# Refining a minibinder against an iron-sulfur cluster assembly accessory protein

The target is an iron-sulfur cluster assembly accessory protein from Gammaproteobacteria. The binding site is a largely nonpolar surface of β-strands, bordered by helices and loops that carry polar and charged groups.

Target sequence: MITLSPSAIEQIKKSQQGDNEGLALRLAAKMNADDNLEYGMGFDEARDDDAQTTIDGIRIVIGPDCVELLSGAHMDFVELEPGQFNFIFLNPNDPNYKPPTEDGALVPLP

Starting binder, a helical protein of 75 residues: SREEARRRAKQQNPNIAEFFLWYFEERSRLSPADKAELRREFEAIVEAYLENPEEQAAETFERFFKLVAEFRRRQ

All structures and binding changes here are computed, and none is measured in the laboratory. Each mutant is built on the running best, and its substitutions carry forward only if predicted binding improves. Residues belong to the binder unless identified as the target's.

## Helix 1 and the polar margins

Mutant 1 combines Gln12→Met, Asn15→Asp and Glu62→Thr. In helix 1, Gln12 grazes target Phe87, Ile88 and Phe89, and Asn15 grazes target Tyr39. In helix 3, Glu62 hydrogen-bonds to target Gln11 and Ser15. The prediction marks affinity as down. Met12 rests against target Ile88, but Thr62 loses the hydrogen bonds, and helix 1 gives up packing against target Leu80 and Asn86. The cost cannot be assigned to one substitution.

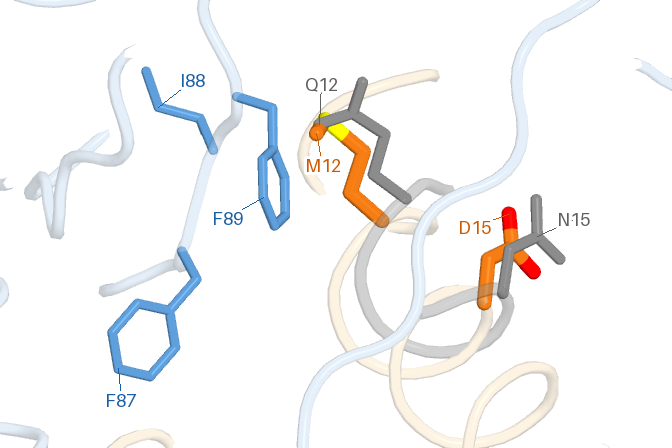
Gln12→Met and Asn15→Asp, with old side chains gray, new ones orange, and target Phe87, Ile88 and Phe89 blue. In every panel, a dashed line is a polar contact in that particular model; the description keeps to bonds found in a majority of the models.

Mutant 2 pairs Gln12→Pro with Trp22→Glu, replacing the lightly engaged glutamine and a tryptophan with no lasting target contact. There is reason to expect stronger binding. Pro12 has no partner, but Glu22 forms a salt bridge with target Lys30, and Phe61 settles against target Met41. The charge pairing plausibly helps, although proline may also adjust the helix. Both substitutions are kept.

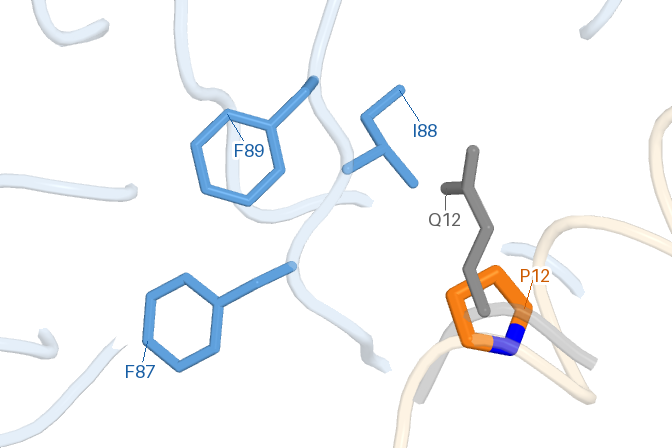
Gln12→Pro, with target Phe87, Ile88 and Phe89.

Mutant 3 carries Phe19→Met and Phe24→Trp. Phe19 covers target Ala28, Ala29, Lys30, Tyr39 and Gly40, while Phe24 has no regular partner. Compared with the running best, the pair is predicted to enhance affinity. Met19 covers the same patch and also reaches target Glu38, and Trp24 hydrogen-bonds to target Asp44. Flexible methionine may follow the strands more closely, while tryptophan offers a ring NH that phenylalanine lacks. Both carry forward.

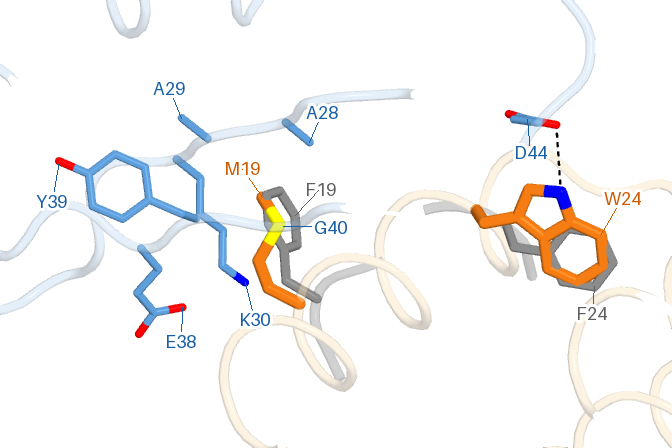
Phe19→Met and Phe24→Trp, with target Ala28 to Lys30, Glu38 to Gly40, and Asp44.

## Helix 3 near target Ser15

Mutant 4 combines Gln56→Met, Phe65→Ile and Arg73→Asp. Gln56, in a loop, brushes target Gly83 and Gln84; Phe65 lies against target Ser15, Met41 and Phe43; and Arg73 forms a salt bridge with target Asp19. Introducing these substitutions lowers predicted affinity. Met56 and Asp73 have no partners, and Ile65 no longer reaches target Met41. Reduced packing and the reversed charge are both plausible causes.

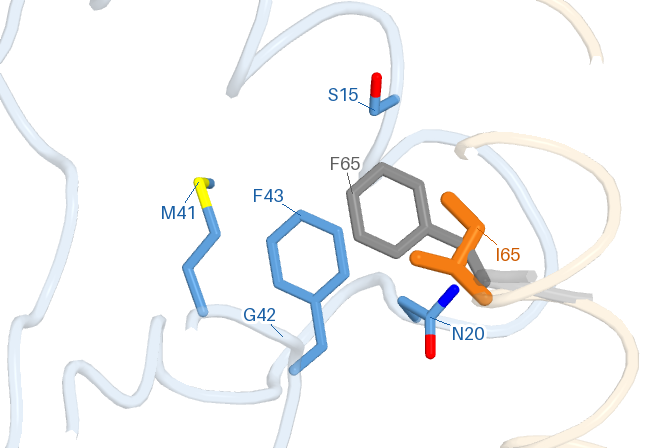
Phe65→Ile, with target Ser15, Met41 and Phe43.

Mutant 5 makes Lys10→Arg and Glu62→Asp. Lys10 is unengaged, while Glu62 packs against and hydrogen-bonds to target Ser15. After these changes, the binder is expected to be roughly level with the running best. Arg10 finds no partner and the shorter Asp62 retains the hydrogen bond, consistent with conservative exchanges that preserve charge.

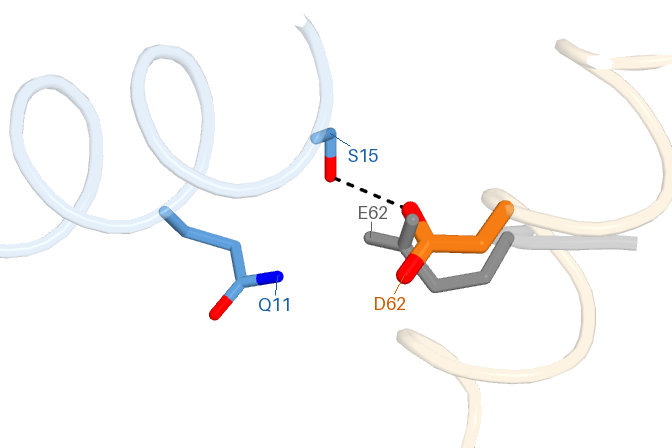
Glu62→Asp, with target Gln11 and Ser15.

## The strand surface and its edge

Mutant 6 carries Gln11→Tyr, Asn15→Phe and Ile16→His. The binder's Gln11 hydrogen-bonds to target Asn86, Asn15 grazes target Tyr39, and Ile16 sits among target Tyr39, Gly40, Met41, Phe87 and Phe89. The mutant is modelled as a severely compromised binder. The binder shifts on the target, Tyr11 meets target Leu80 and Ile88, and His16 retains only target Tyr39. A polar ring probably suits this oily patch poorly, though the other substitutions may contribute.

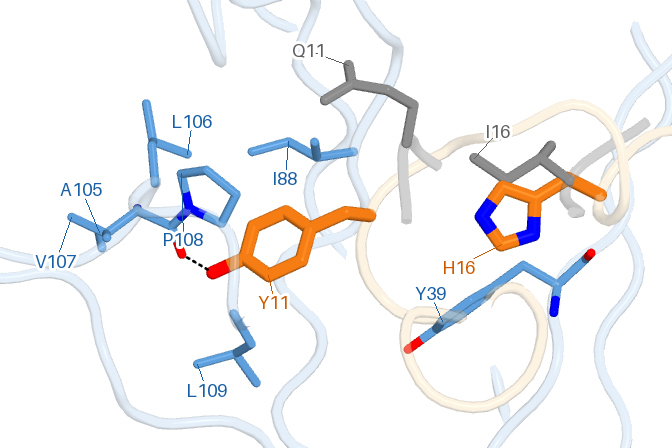
Ile16→His and Gln11→Tyr, with target Tyr39, Ile88 and Ala105 to Leu109.

Mutant 7 repeats Lys10→Arg and Glu62→Asp, adding Glu55→Met and Thr60→Phe. Glu62 bonds to target Ser15 and the loop residue Glu55 brushes target Gln84, while Lys10 and Thr60 are unengaged. Predicted affinity goes up. Arg10 now packs against and hydrogen-bonds to target Gln84, the Ala9 backbone bonds to target Asn86, and Ala57 meets target Phe77 and Phe85. Met55, Phe60 and Asp62 hold no steady contact. Comparison with mutant 5 suggests that Met55, Phe60 or both help indirectly, perhaps by changing how the helices sit. All four substitutions are kept.

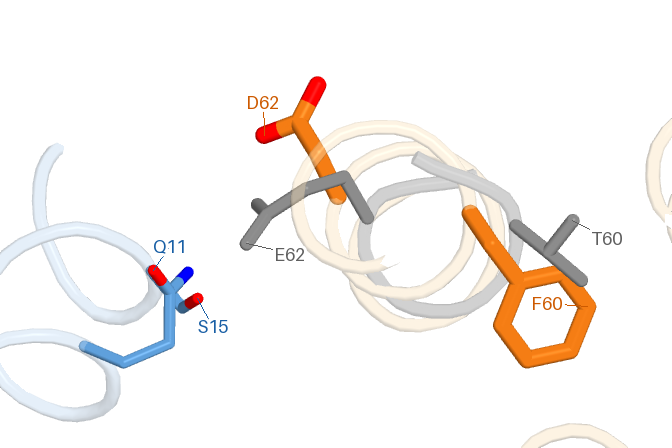
Glu62→Asp and Thr60→Phe, with target Gln11 and Ser15.

Mutant 8 pairs Pro14→Val with Ala58→Gly. Pro14 has no target partner, and Ala58 only skims target Gln11. Binding is expected to be neither stronger nor weaker. Val14 stays unengaged and Gly58 keeps the glancing contact. The hydrogen bonds from Ala9 and Arg10 disappear, which suggests that they are dispensable here.

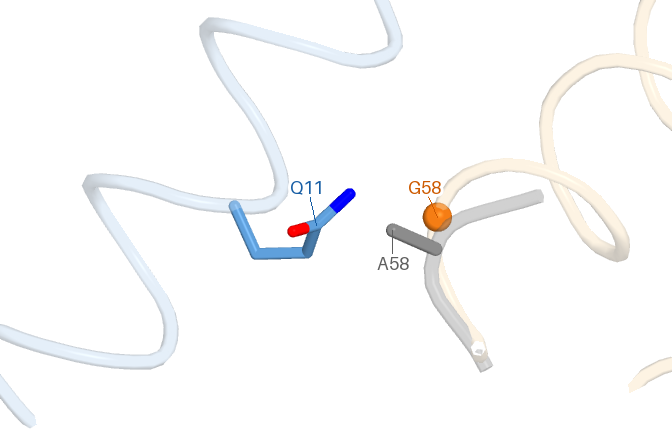
Ala58→Gly, with target Gln11.

Mutant 9 combines Glu22→Arg, Tyr49→Trp, Phe64→Tyr and Arg73→Thr. Glu22 and Arg73 form salt bridges with target Lys30 and Asp19 respectively, Tyr49 in helix 2 hydrogen-bonds to target Gln84, and Phe64 grazes target Met41. Relative to the running best, the set is predicted to reduce affinity. Tyr64 bonds to the backbone of target Met41, but the salt bridges and the bond from position 49 vanish. These polar losses may outweigh the gain.

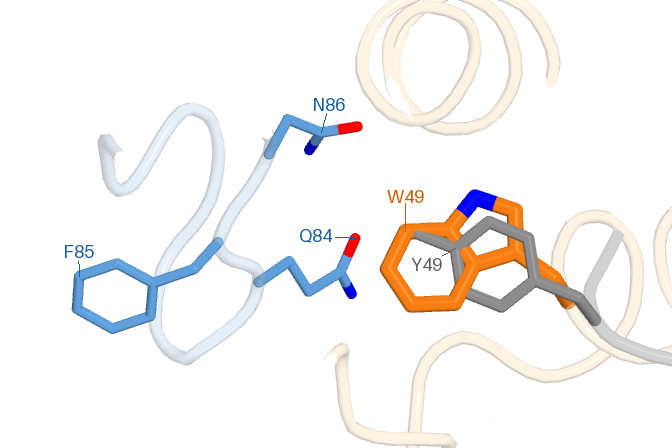
Tyr49→Trp, with target Gln84, Phe85 and Asn86.

Mutant 10 joins Glu43→Arg, at an unengaged position in helix 2, to Ala58→Gly, where alanine skims target Gln11. Introducing them leaves predicted affinity about the same. Arg43 finds no partner and Gly58 remains marginal, which probably explains the tolerance, even though Ala57 slips off target Phe85.

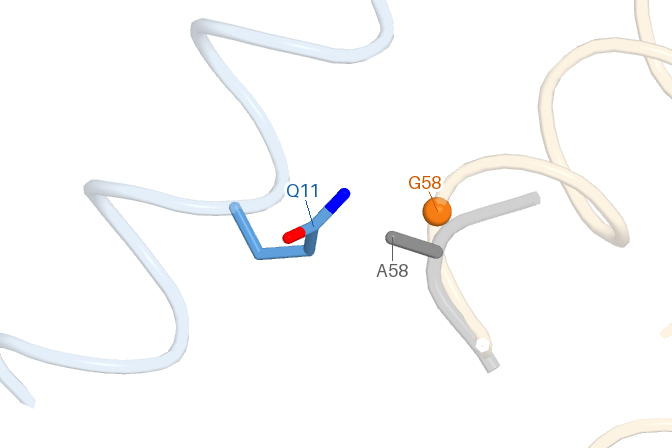
Ala58→Gly beside target Gln11.

## Around target Met41 and Asn86

Mutant 11 makes Arg10→Lys, Ile16→Arg, Met55→Glu and Ala69→Arg. Arg10 bonds to target Gln84; Ile16 covers target Gly40, Met41, Phe87 and Phe89; Met55 is unengaged; and Ala69 touches target Asp19. After these changes, a large loss of affinity is predicted. Arg16 keeps much of the packing and bonds to the target backbone, and Arg69 pairs with target Asp19. However, the binder shifts, Asp62 approaches that same acidic residue, and Ala9, Lys10 and Asn13 lose hydrogen bonds. Placing a charge on the nonpolar patch may cost more than the new bonds repay.

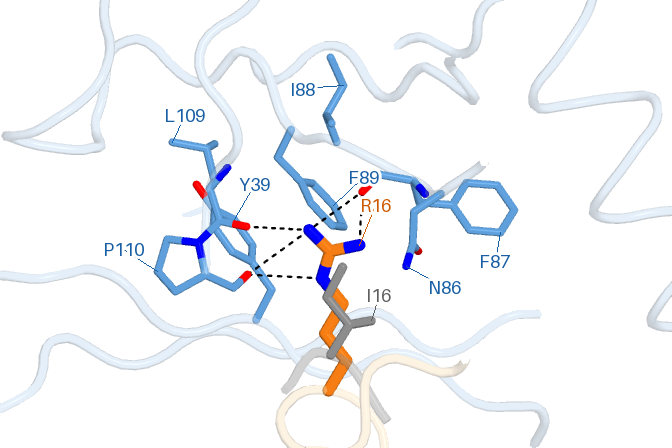
Ile16→Arg, with target Tyr39, Phe87, Phe89 and Pro110.

Mutant 12 carries Asn13→Thr and Phe65→Tyr. Asn13 hydrogen-bonds to target Asn86 and the backbone of target Phe85 and Phe87, while Phe65 covers target Ser15 and Met41 to Phe43. The mutant behaves as a poorer binder in the prediction. Thr13 keeps only the bond to target Asn86, and Tyr65 trades packing against target Met41 for a bond to its backbone. Threonine probably cannot replace an amide that both donates and accepts along a strand, and the tyrosine hydroxyl may disturb the ring's fit.

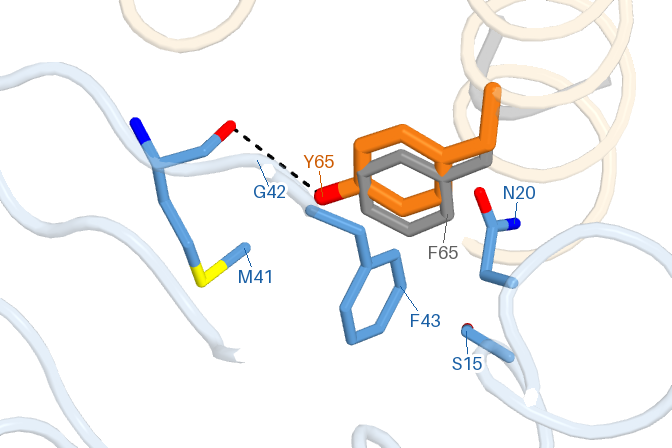
Phe65→Tyr, with target Ser15 and Met41 to Phe43.

Mutant 13 combines Ala9→Asn, Arg10→Tyr, Arg27→Gln and Phe64→Trp. The Ala9 backbone bonds to target Asn86, Arg10 bonds to target Gln84, Arg27 forms a salt bridge with target Asp65, and Phe64 grazes target Met41. Predicted affinity is sharply down. Asn9 reaches target Leu90, Tyr97 and Lys98, and Tyr10 lies against target Leu80, Asn86 and Ile88. Gln27 loses the salt bridge, and Trp64 has no partner. The changed contacts suggest that helix 1 is seated less favorably.

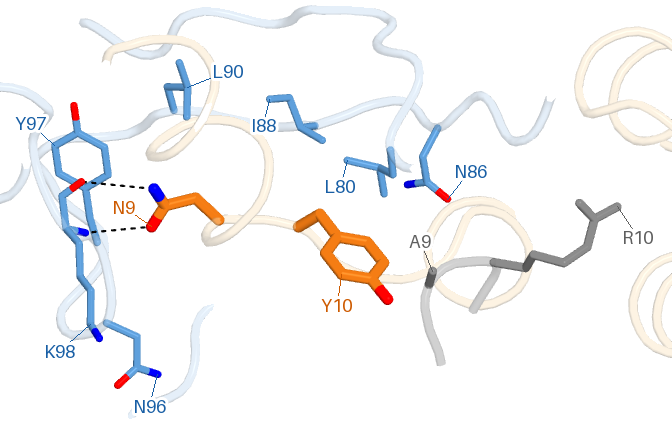
Ala9→Asn and Arg10→Tyr, with the old binder laid onto the new pose near target Leu80, Asn86, Ile88, Leu90, Tyr97 and Lys98.

## The central strand and the binder's periphery

Mutant 14 pairs Ala9→Gln with Phe20→Asn. Ala9 makes its backbone bond to target Asn86, and Phe20 spans target Arg26, Gly40, Met41, Gly42 and Asp44. There is reason to expect far weaker binding. No reliable placement emerges, so new contacts cannot be described. Glycines leave a flat stretch of strand that suits an aromatic ring, and a small amide may cover it poorly, although Gln9 could share the blame.

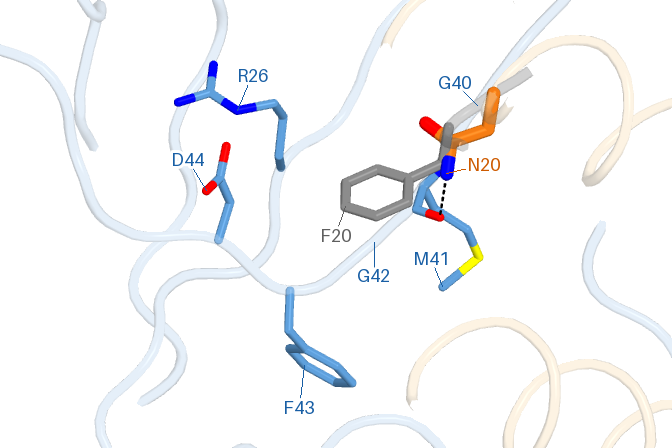
Phe20→Asn, with target Arg26 and Gly40 to Asp44.

Mutant 15 makes Pro14→Val and Glu25→Leu in helix 1 and Glu70→Lys in helix 3, all at positions without lasting target contact. Compared with the running best, the set is predicted to enhance affinity. The new residues are also unengaged. Arg72 gains a hydrogen bond to target Asn20, while Glu22 loses its salt bridge and Asn13 its bond to target Asn86. These contacts do not explain the gain, though a steadier helix 1 might. All three substitutions carry forward.

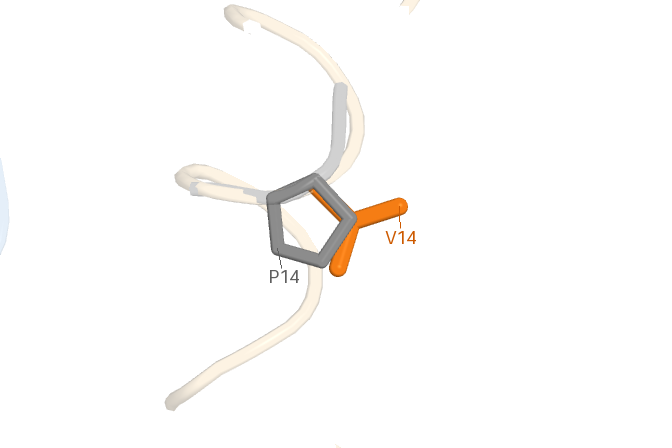
Pro14→Val, with no target residue near enough to draw.

Mutant 16 carries Phe20→His and Phe65→Thr, replacing rings that both rest on target Met41 and Gly42. Introducing them lowers predicted affinity. His20 keeps those contacts but loses target Arg26, Gly40 and Asp44, and Thr65 touches only target Phe43. The smaller, more polar side chains probably bury less of the strand.

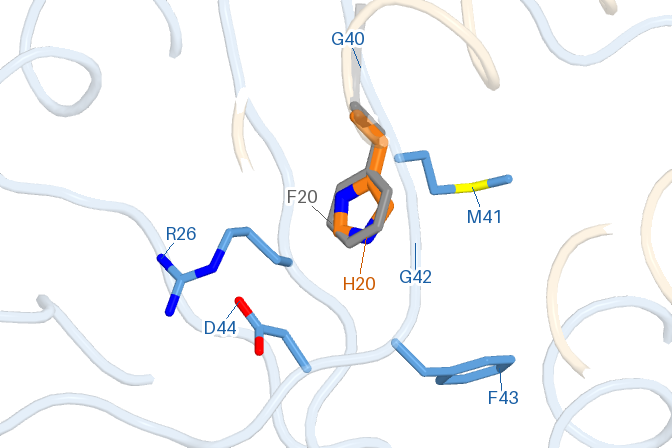
Phe20→His, with target Arg26 and Gly40 to Asp44.

Mutant 17 combines Ile16→Tyr, Phe20→Arg, Tyr49→Trp and Phe64→Leu. Ile16 and Phe20 both cover target Gly40 and Met41, whereas Tyr49 merely brushes target Phe85, and Phe64 target Met41. After these changes, predicted affinity falls far below the running best. The binder cannot be placed with confidence. Added bulk and charge at the center of the interface are a plausible cause.

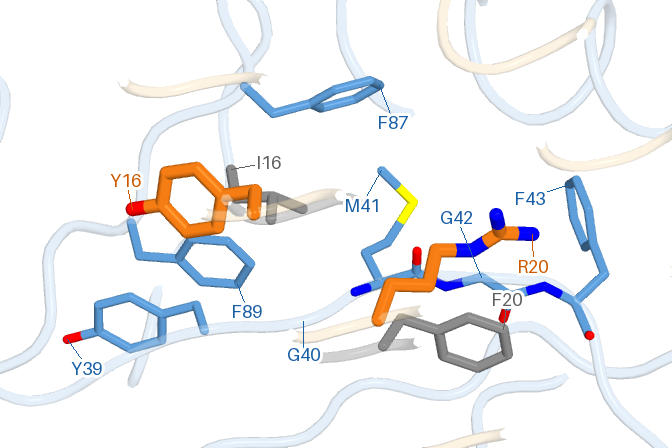
Phe20→Arg and Ile16→Tyr, laid onto the earlier design's pose, with target Tyr39 to Phe43, Phe87 and Phe89.

Mutant 18 makes Ile16→Leu, Met19→Tyr, Tyr49→Ile and Ala57→Val. Ile16 and Met19 cover their strand patches, Tyr49 brushes target Phe85, and Ala57 rests against target Phe77 and Phe85. The mutant is modelled as a compromised binder. Leu16 retains the isoleucine's contacts and adds target Tyr39, but Tyr19 loses target Glu38, Ile49 is unengaged, and Val57 only skims the surface. Tyr23 also loses target Asp65 and Cys66. Shape, as well as hydrophobicity, appears to matter.

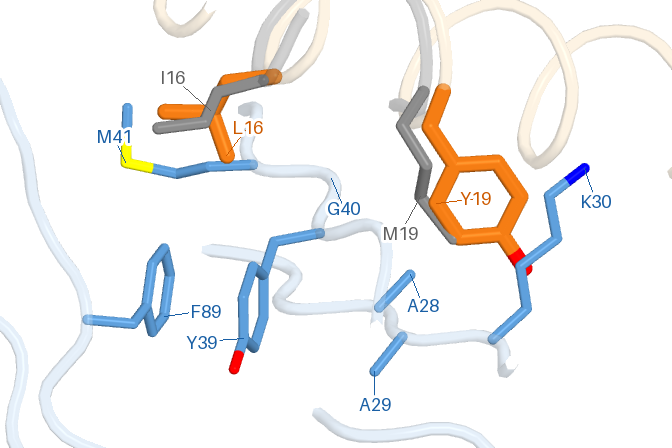
Met19→Tyr and Ile16→Leu, with target Ala28 to Lys30, Tyr39 to Met41, and Phe89.

## The whole interface

The overall best is mutant 15, which also inherits the substitutions of mutants 2, 3 and 7. Its interface is modelled with confidence, and its predicted binding is far better than that of the starting design.

Final sequence: SREEARRRARQPNVNIAEMFLEYWLERSRLSPADKAELRREFEAIVEAYLENPEMQAAEFFDRFFKLVAKFRRRQ

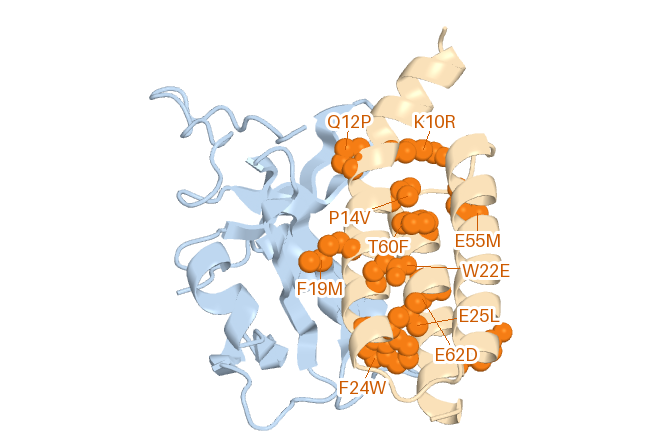
The final complex, with the target pale blue, the binder pale orange, and side chains that differ from the start as orange spheres.

Because every mutant changes several residues, preferences at single positions remain inferences. The predictions favor a nonpolar center over target Gly40 to Phe43 and the neighboring strands: aliphatic Ile16, flexible Met19, and phenylalanines at 20 and 65. Phe61 and Tyr23 extend this surface, and small Ala57 fits against target Phe77 and Phe85.

Around that center, the favored design matches polar groups. The Asn13 amide bonds to the backbone of target Phe85 and Phe87, Trp24 donates to target Asp44, Arg27 pairs with target Asp65, and Arg72 bonds to target Asn20. Positions outside the interface also deserve attention, since they can improve predicted binding without touching the target.

The predictions disfavor combinations that put charged or bulky polar side chains at 16, polar ones at 20, or residues at 65 that give up packing against target Met41. New hydrogen bonds and salt bridges should not be expected to compensate for a disturbed nonpolar center.